# Varying a minibinder against a PPPDE domain-containing protein

Our target is a PPPDE domain-containing protein from Herpotrichiellaceae.

Target sequence: MATYNVYIAEYISMPIFHNLLYIEFEPGKGRMYHVTGGHNVGWQYETREKDKIDDSIQFYGKHPKGTIAGADLQKVDQICRTVPMPRNQVLYGVPRNKDCRHWVLDALAKMEQQGVFKPSK

Starting minibinder: MEEQVQHLFDKLVKKAKEEGRVEDFFNSALKELSKVKPSSYEEQYNLLLDLAKEFFPEDLKDPNFV

A model of the two together, with the target as the first chain:
């Protein structure tokens, strides 16, 4: 029974580093799940395979978050597509916009709720 | 200021790609981020201006560039 490590990966960007969900199938090979764009251009969900994530010039680091069983791997994309895009909001007259970081955490929470993602510690 | 920081960053990345300097640009950007550790959008914007002065000094003469 195969299990795969689940990470939050960070890429250098500004004003905040880009965050994405990364599931590693074997050393140096995995799949990325994230939202791209922004509040002005609109958010888009994307997923793709990634070889040698550590070799990307913009790669900052990856942070282990837990595991997923190989039998559940095909559910990840389905669940991610149900996670709402980050929303613009105004609180007490101040914009408090959510972004890719919040989306990744929401995706992990939803996968855990559905028994797909097993958080570490 | 958040939008202005993102816009300038994207411009500098685009310019670095056009000039074939992406690797040098990101290495310097990471070095400056680690050194300065900016805590506000204004500090981030000033960091980007410093990178622009280092990599694209002629483009900075155009007031529309930044």
């Amino acid at each position: 029974m195969a299990t795969y490590n689940v990470y939050i990966a960070e890429y250098i960007s500004m004003p905040i580093f880009h965050n994405l969900l990364y599931i590693e199938f074997e050393p140096g090979k995995g799949r990325m799940y994230h939202v791209t764009g922004g509040h002005n251009v609109g958010w888009q969900y994307e997923t793709r395979e990634k070889d040698k994530i550590d070799d990307s010039i913009q790669f900052y680091g990856k942070h282990p978050k837990g595991t997923i069983a190989g039998a559940d791997l095909q559910k990840v994309d389905q669940i991610c597509r149900t996670v709402p895009m980050p929303r613009n909001q105004v609180l007490y007259g101040v914009p408090r916009n959510k972004d890719c970081r919040h989306w990744v955490l929401d995706a992990l929470a939803k996968m855990e709720q559905q028994g797909v993602f097993k958080p570490s510690k | 200021m958040e939008e202005q920081v993102q816009h300038l960053f994207d411009k500098l990345v685009k310019k670095a790609k056009e000039e074939g300097r992406v690797e040098d640009f990101f290495n310097s950007a990471l070095k400056e981020l680690s050194k300065v550790k900016p805590s506000s959008y204004e500090e981030q914007y000033n960091l980007l201006l410093d990178l622009a002065k280092e990599f694209f000094p002629e483009d900075l003469k155009d007031p529309n560039f930044v």

Nothing here rests on a binding measurement; every structure and every effect is predicted.

## Around the target's Y60 and P15

Let's begin on the binder's helix 2 with S34R, which is predicted to be a strongly affinity-enhancing change. Serine has no lasting contact with the target, whereas arginine lies against the target's strand residue Y60 and hydrogen bonds to its backbone. The extra reach probably explains the gain. Elsewhere, binder F9 and L33 pick up target I12, while binder E3 loses its hydrogen bond to target N40. This design becomes the parent sequence, the one we build on and compare against.

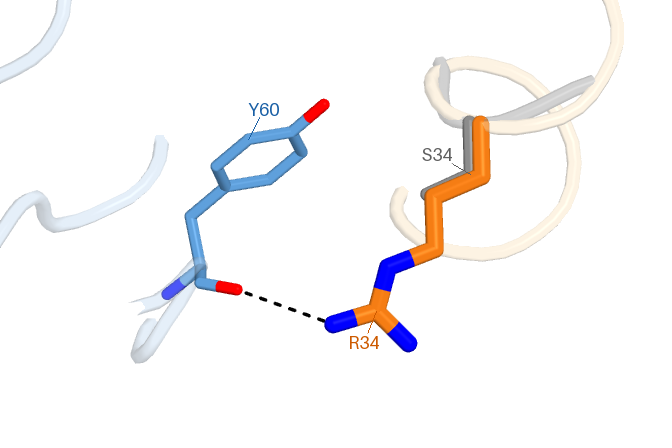
S34R beside target Y60, with the old binder laid onto the new pose, the old side chain gray, the new one orange and the target blue. Only one of the repeated predictions is pictured each time, with dashes for its possible hydrogen bonds; the description keeps to bonds found in a majority of the models.

On helix 3, the Q44M design is predicted to bind the target far worse. Glutamine rests against target M14 and P15 and hydrogen bonds to the P15 backbone. With methionine, the binder has no reliable placement. Methionine is similar in length but cannot donate that bond, which may be the trouble.

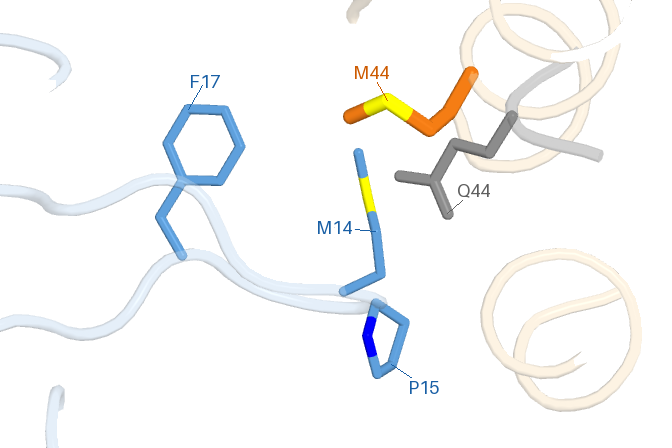
Q44M with target M14, P15 and F17.

What Q6E and V22E do together, basically, is boost predicted binding. Binder position 6, on helix 1, touches target P15 before and after. Position 22, on helix 2, goes from grazing target I57 to resting against it. We can't divide the credit between the changes, and both enter the parent sequence.

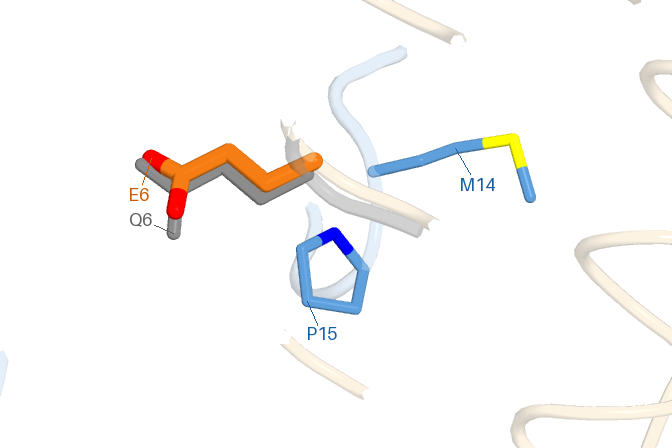
Q6E with target M14 and P15.

## The target loop from I12 to P15

Now a note on L48F, in helix 3: predicted binding goes down sharply. Leucine sits against target M14, and with phenylalanine the complex can't be modelled with confidence. Both are hydrophobic, so the likely problem is fitting a large, rigid ring here.

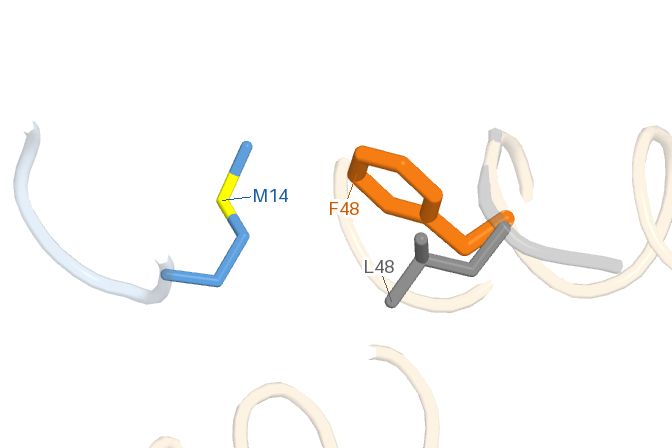
L48F beside target M14.

Think of F9Q, on helix 1, as a major downgrade to expected binding. The phenylalanine ring covers target I12, S13 and M14, while the glutamine design finds no convincing pose. A polar amide is presumably a poor substitute for that broad nonpolar face.

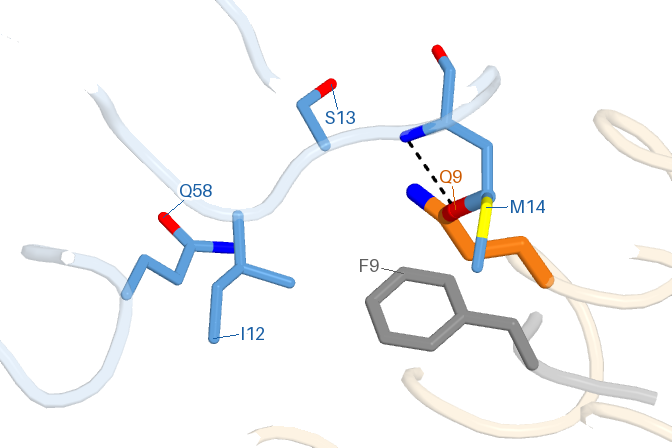
F9Q with target I12, S13, M14 and Q58.

With the parent sequence as the baseline, E2F greatly lowers predicted affinity. Either side chain touches target P15 from the start of helix 1. The losses come elsewhere: binder F9 and L33 let go of target I12, and binder R34 loses its hydrogen bond to target Y60. Perhaps the ring shifts how the whole binder sits.

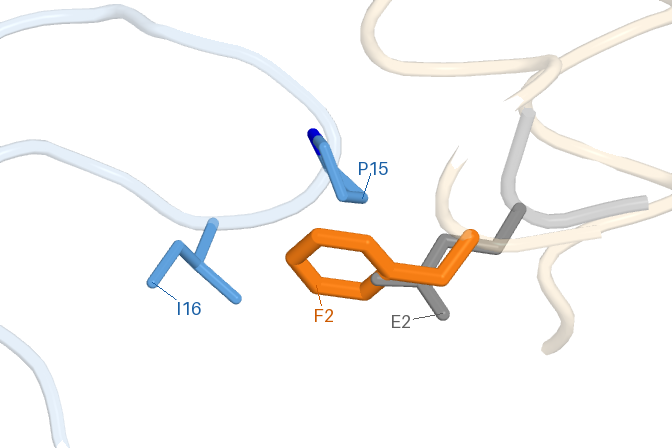
E2F with target P15 and I16.

## Target I12 and the stretch from I57 to Y60

In the modelled complex, F26D is a strongly affinity-reducing change. From helix 2, phenylalanine contacts target I12, I57 and Q58; with aspartate, the binder's position becomes uncertain. A short, charged side chain probably cannot cover those isoleucines, and burying it would be costly.

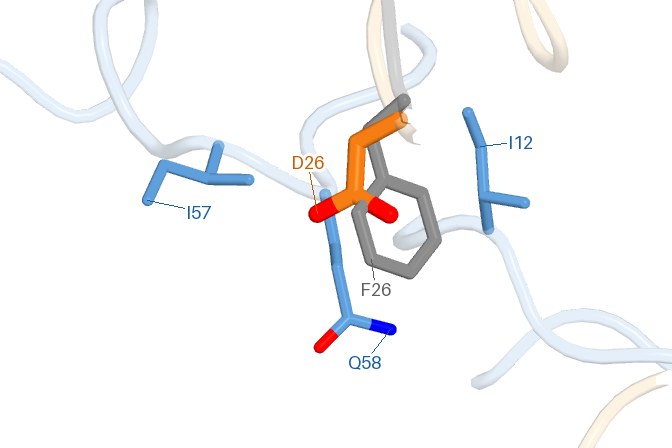
F26D laid onto the earlier design's pose, with target I12, I57 and Q58.

The design combining F9Y and E22Y is expected to bind far worse. In the parent sequence, F9 meets target I12, S13 and M14, and E22 meets target I57. With both tyrosines, no dependable pose emerges. An added hydroxyl might crowd position 9, but either change could be responsible.

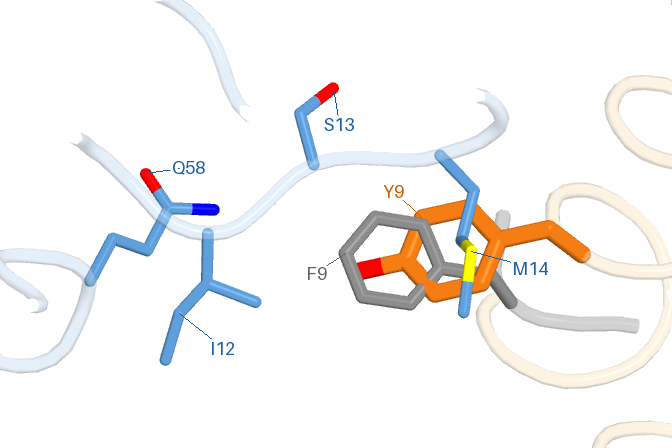
F9Y with target I12, S13, M14 and Q58.

What R34H does is reduce predicted binding, and by a lot. Histidine still leans on target Y60, but arginine's hydrogen bond to the backbone is gone. That suggests touching the tyrosine isn't enough, and that this position needs a donor long enough to reach the main chain.

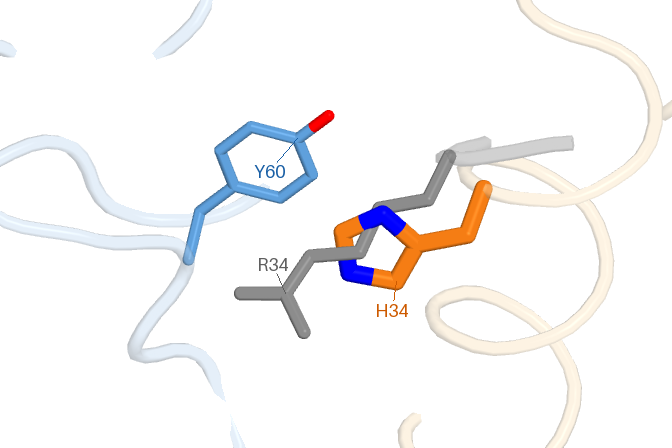
R34H beside target Y60.

A note on L30R, one turn away on helix 2: predicted binding goes up. Arginine keeps leucine's contacts with target I12 and Y60 and adds hydrogen bonds to the backbone of target I57 and F59. Binder L33 also gains contact with target Y60. Arginine's hydrocarbon stem seems to do leucine's job while its tip finds polar partners. We carry R30 into the parent sequence.

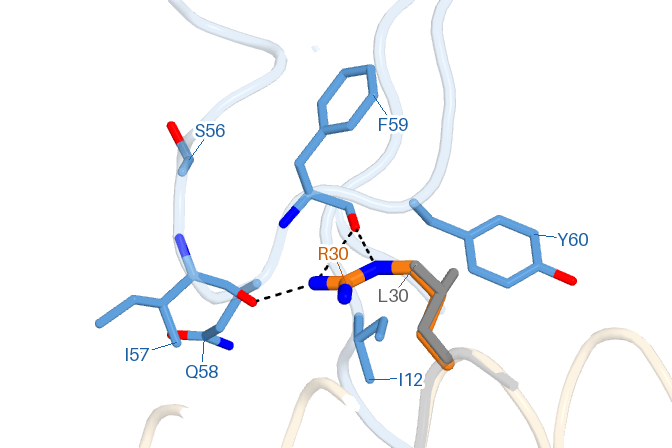
L30R with target I12 and S56 through Y60.

## The side chains around target M14

Think of Q44I as a downgrade to predicted binding. Isoleucine keeps target M14 but gives up both the contact with target P15 and the backbone hydrogen bond, and binder L48 comes away from target M14. Taken with the methionine design, this suggests that a hydrophobic side chain can't replace the amide here.

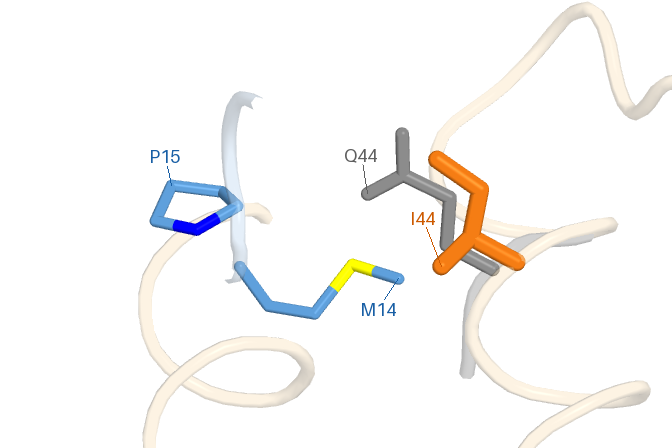
Q44I with target M14 and P15.

Against the parent sequence, L48I keeps predicted affinity roughly at baseline. Isoleucine contacts target M14, as leucine does. The site apparently accepts different branching at the same size, though it didn't accept the larger phenylalanine. We keep L48.

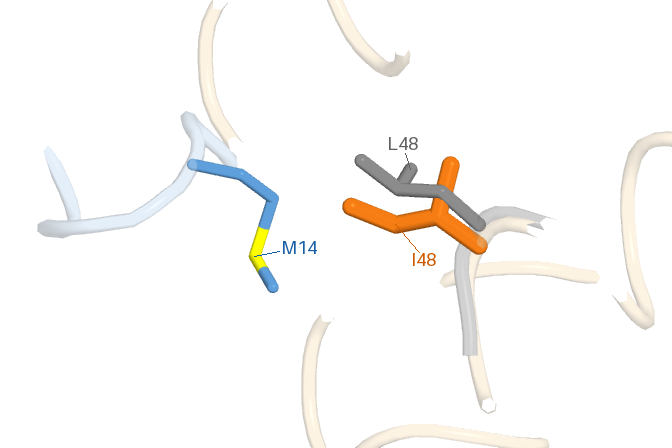
L48I beside target M14.

For the binder in complex with the target, F9E is computed to be a strongly affinity-reducing change. We remove the ring that spans target I12, S13 and M14, and no trustworthy pose remains. As with glutamine, lost nonpolar coverage is the likely cause, now with a charge to accommodate as well.

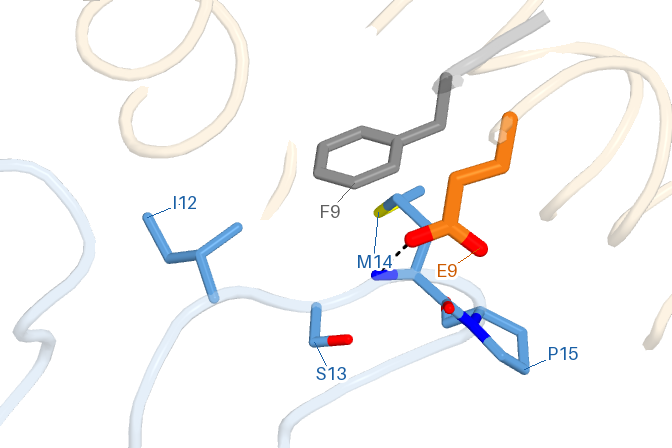
F9E with target I12, S13, M14 and P15.

The design with F9I and Q44F is predicted to bind far worse, and its placement is too uncertain for us to read contacts. It gives up both the ring over target I12 to M14 and the amide bonded to target P15. Either loss could matter, so we can't say how isoleucine alone would fare.

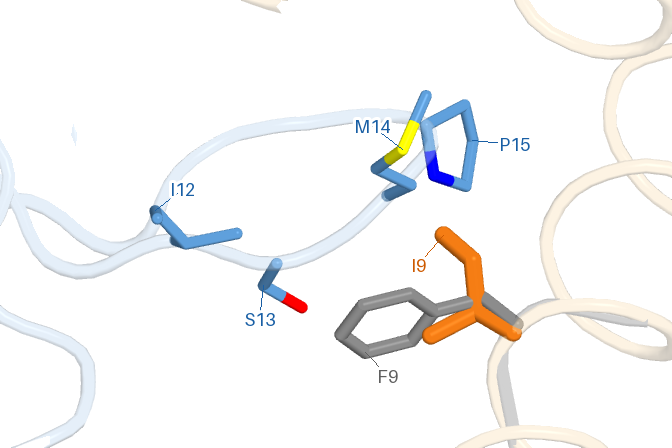
F9I laid onto the earlier design's pose, with target I12, S13, M14 and P15.

## Around target I57

What E2Y and F26V do together is cut expected binding steeply. Tyrosine keeps position 2's contact with target P15. Valine still meets target I57 and Q58 but no longer reaches I12, and binder L33 loses target I12 and Y60. The smaller side chain may leave a gap. But remember that a ring at position 2 fared badly by itself, so we can't pin this on valine.

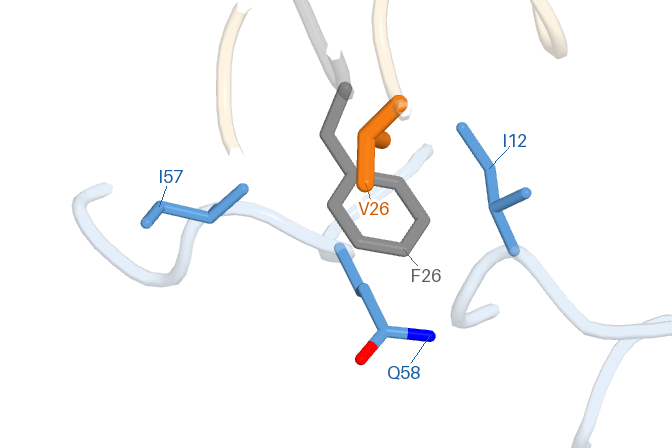
F26V with target I12, I57 and Q58.

And a note on E22L: predicted binding more or less stays put. In the current parent sequence, E22 only brushes target I57, and leucine does the same. With so little contact, swapping a charge for a hydrophobic group seems to matter little. E22 stays.

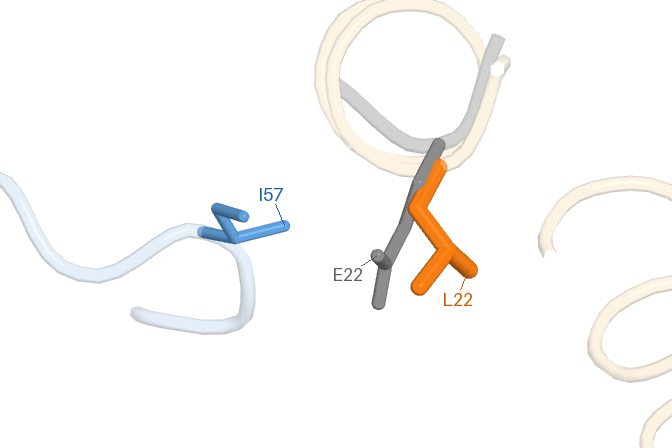
E22L beside target I57.

## The interface as a whole

The best design overall carries Q6E, V22E, L30R and S34R, and it is predicted to bind far better than the starting minibinder.

Its sequence: MEEQVEHLFDKLVKKAKEEGREEDFFNSARKELRKVKPSSYEEQYNLLLDLAKEFFPEDLKDPNFV

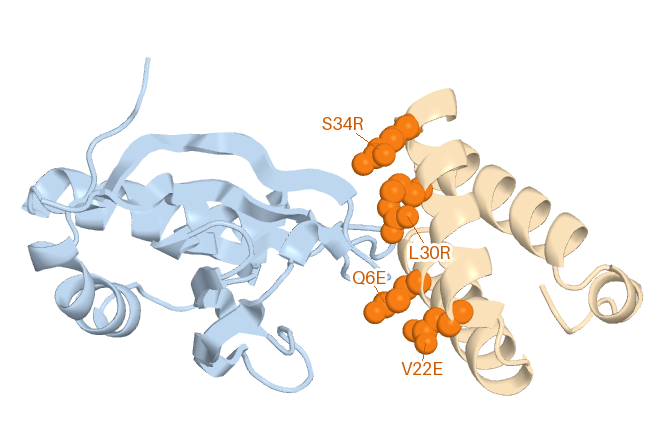
The whole final complex, with the target pale blue, the binder pale orange and the side chains that differ from the start as orange spheres.

So what does this target want from a binder? The predictions favor nonpolar coverage of its loops. That means phenylalanine at binder position 9, over target I12 to M14, and at position 26, against target I12, I57 and Q58, with leucine or isoleucine at position 48 beside target M14. Binder V5, L33 and Y41 also line the interface, though we haven't varied them.

They also favor side chains that can donate hydrogen bonds to the target's backbone: binder Q44 to target P15, binder R30 to target I57 and F59, and binder R34 to target Y60. Glutamates at binder positions 6 and 22 are favored as a pair, although leucine serves about as well at 22.

On the binder, the predictions argue against glutamine or glutamate at 9, aspartate at 26, a bulky ring at 2 or 48, and replacements at 34 or 44 that give up the backbone hydrogen bond. The designs they prefer cover the target's hydrophobic side chains and bond to the main chain right beside them.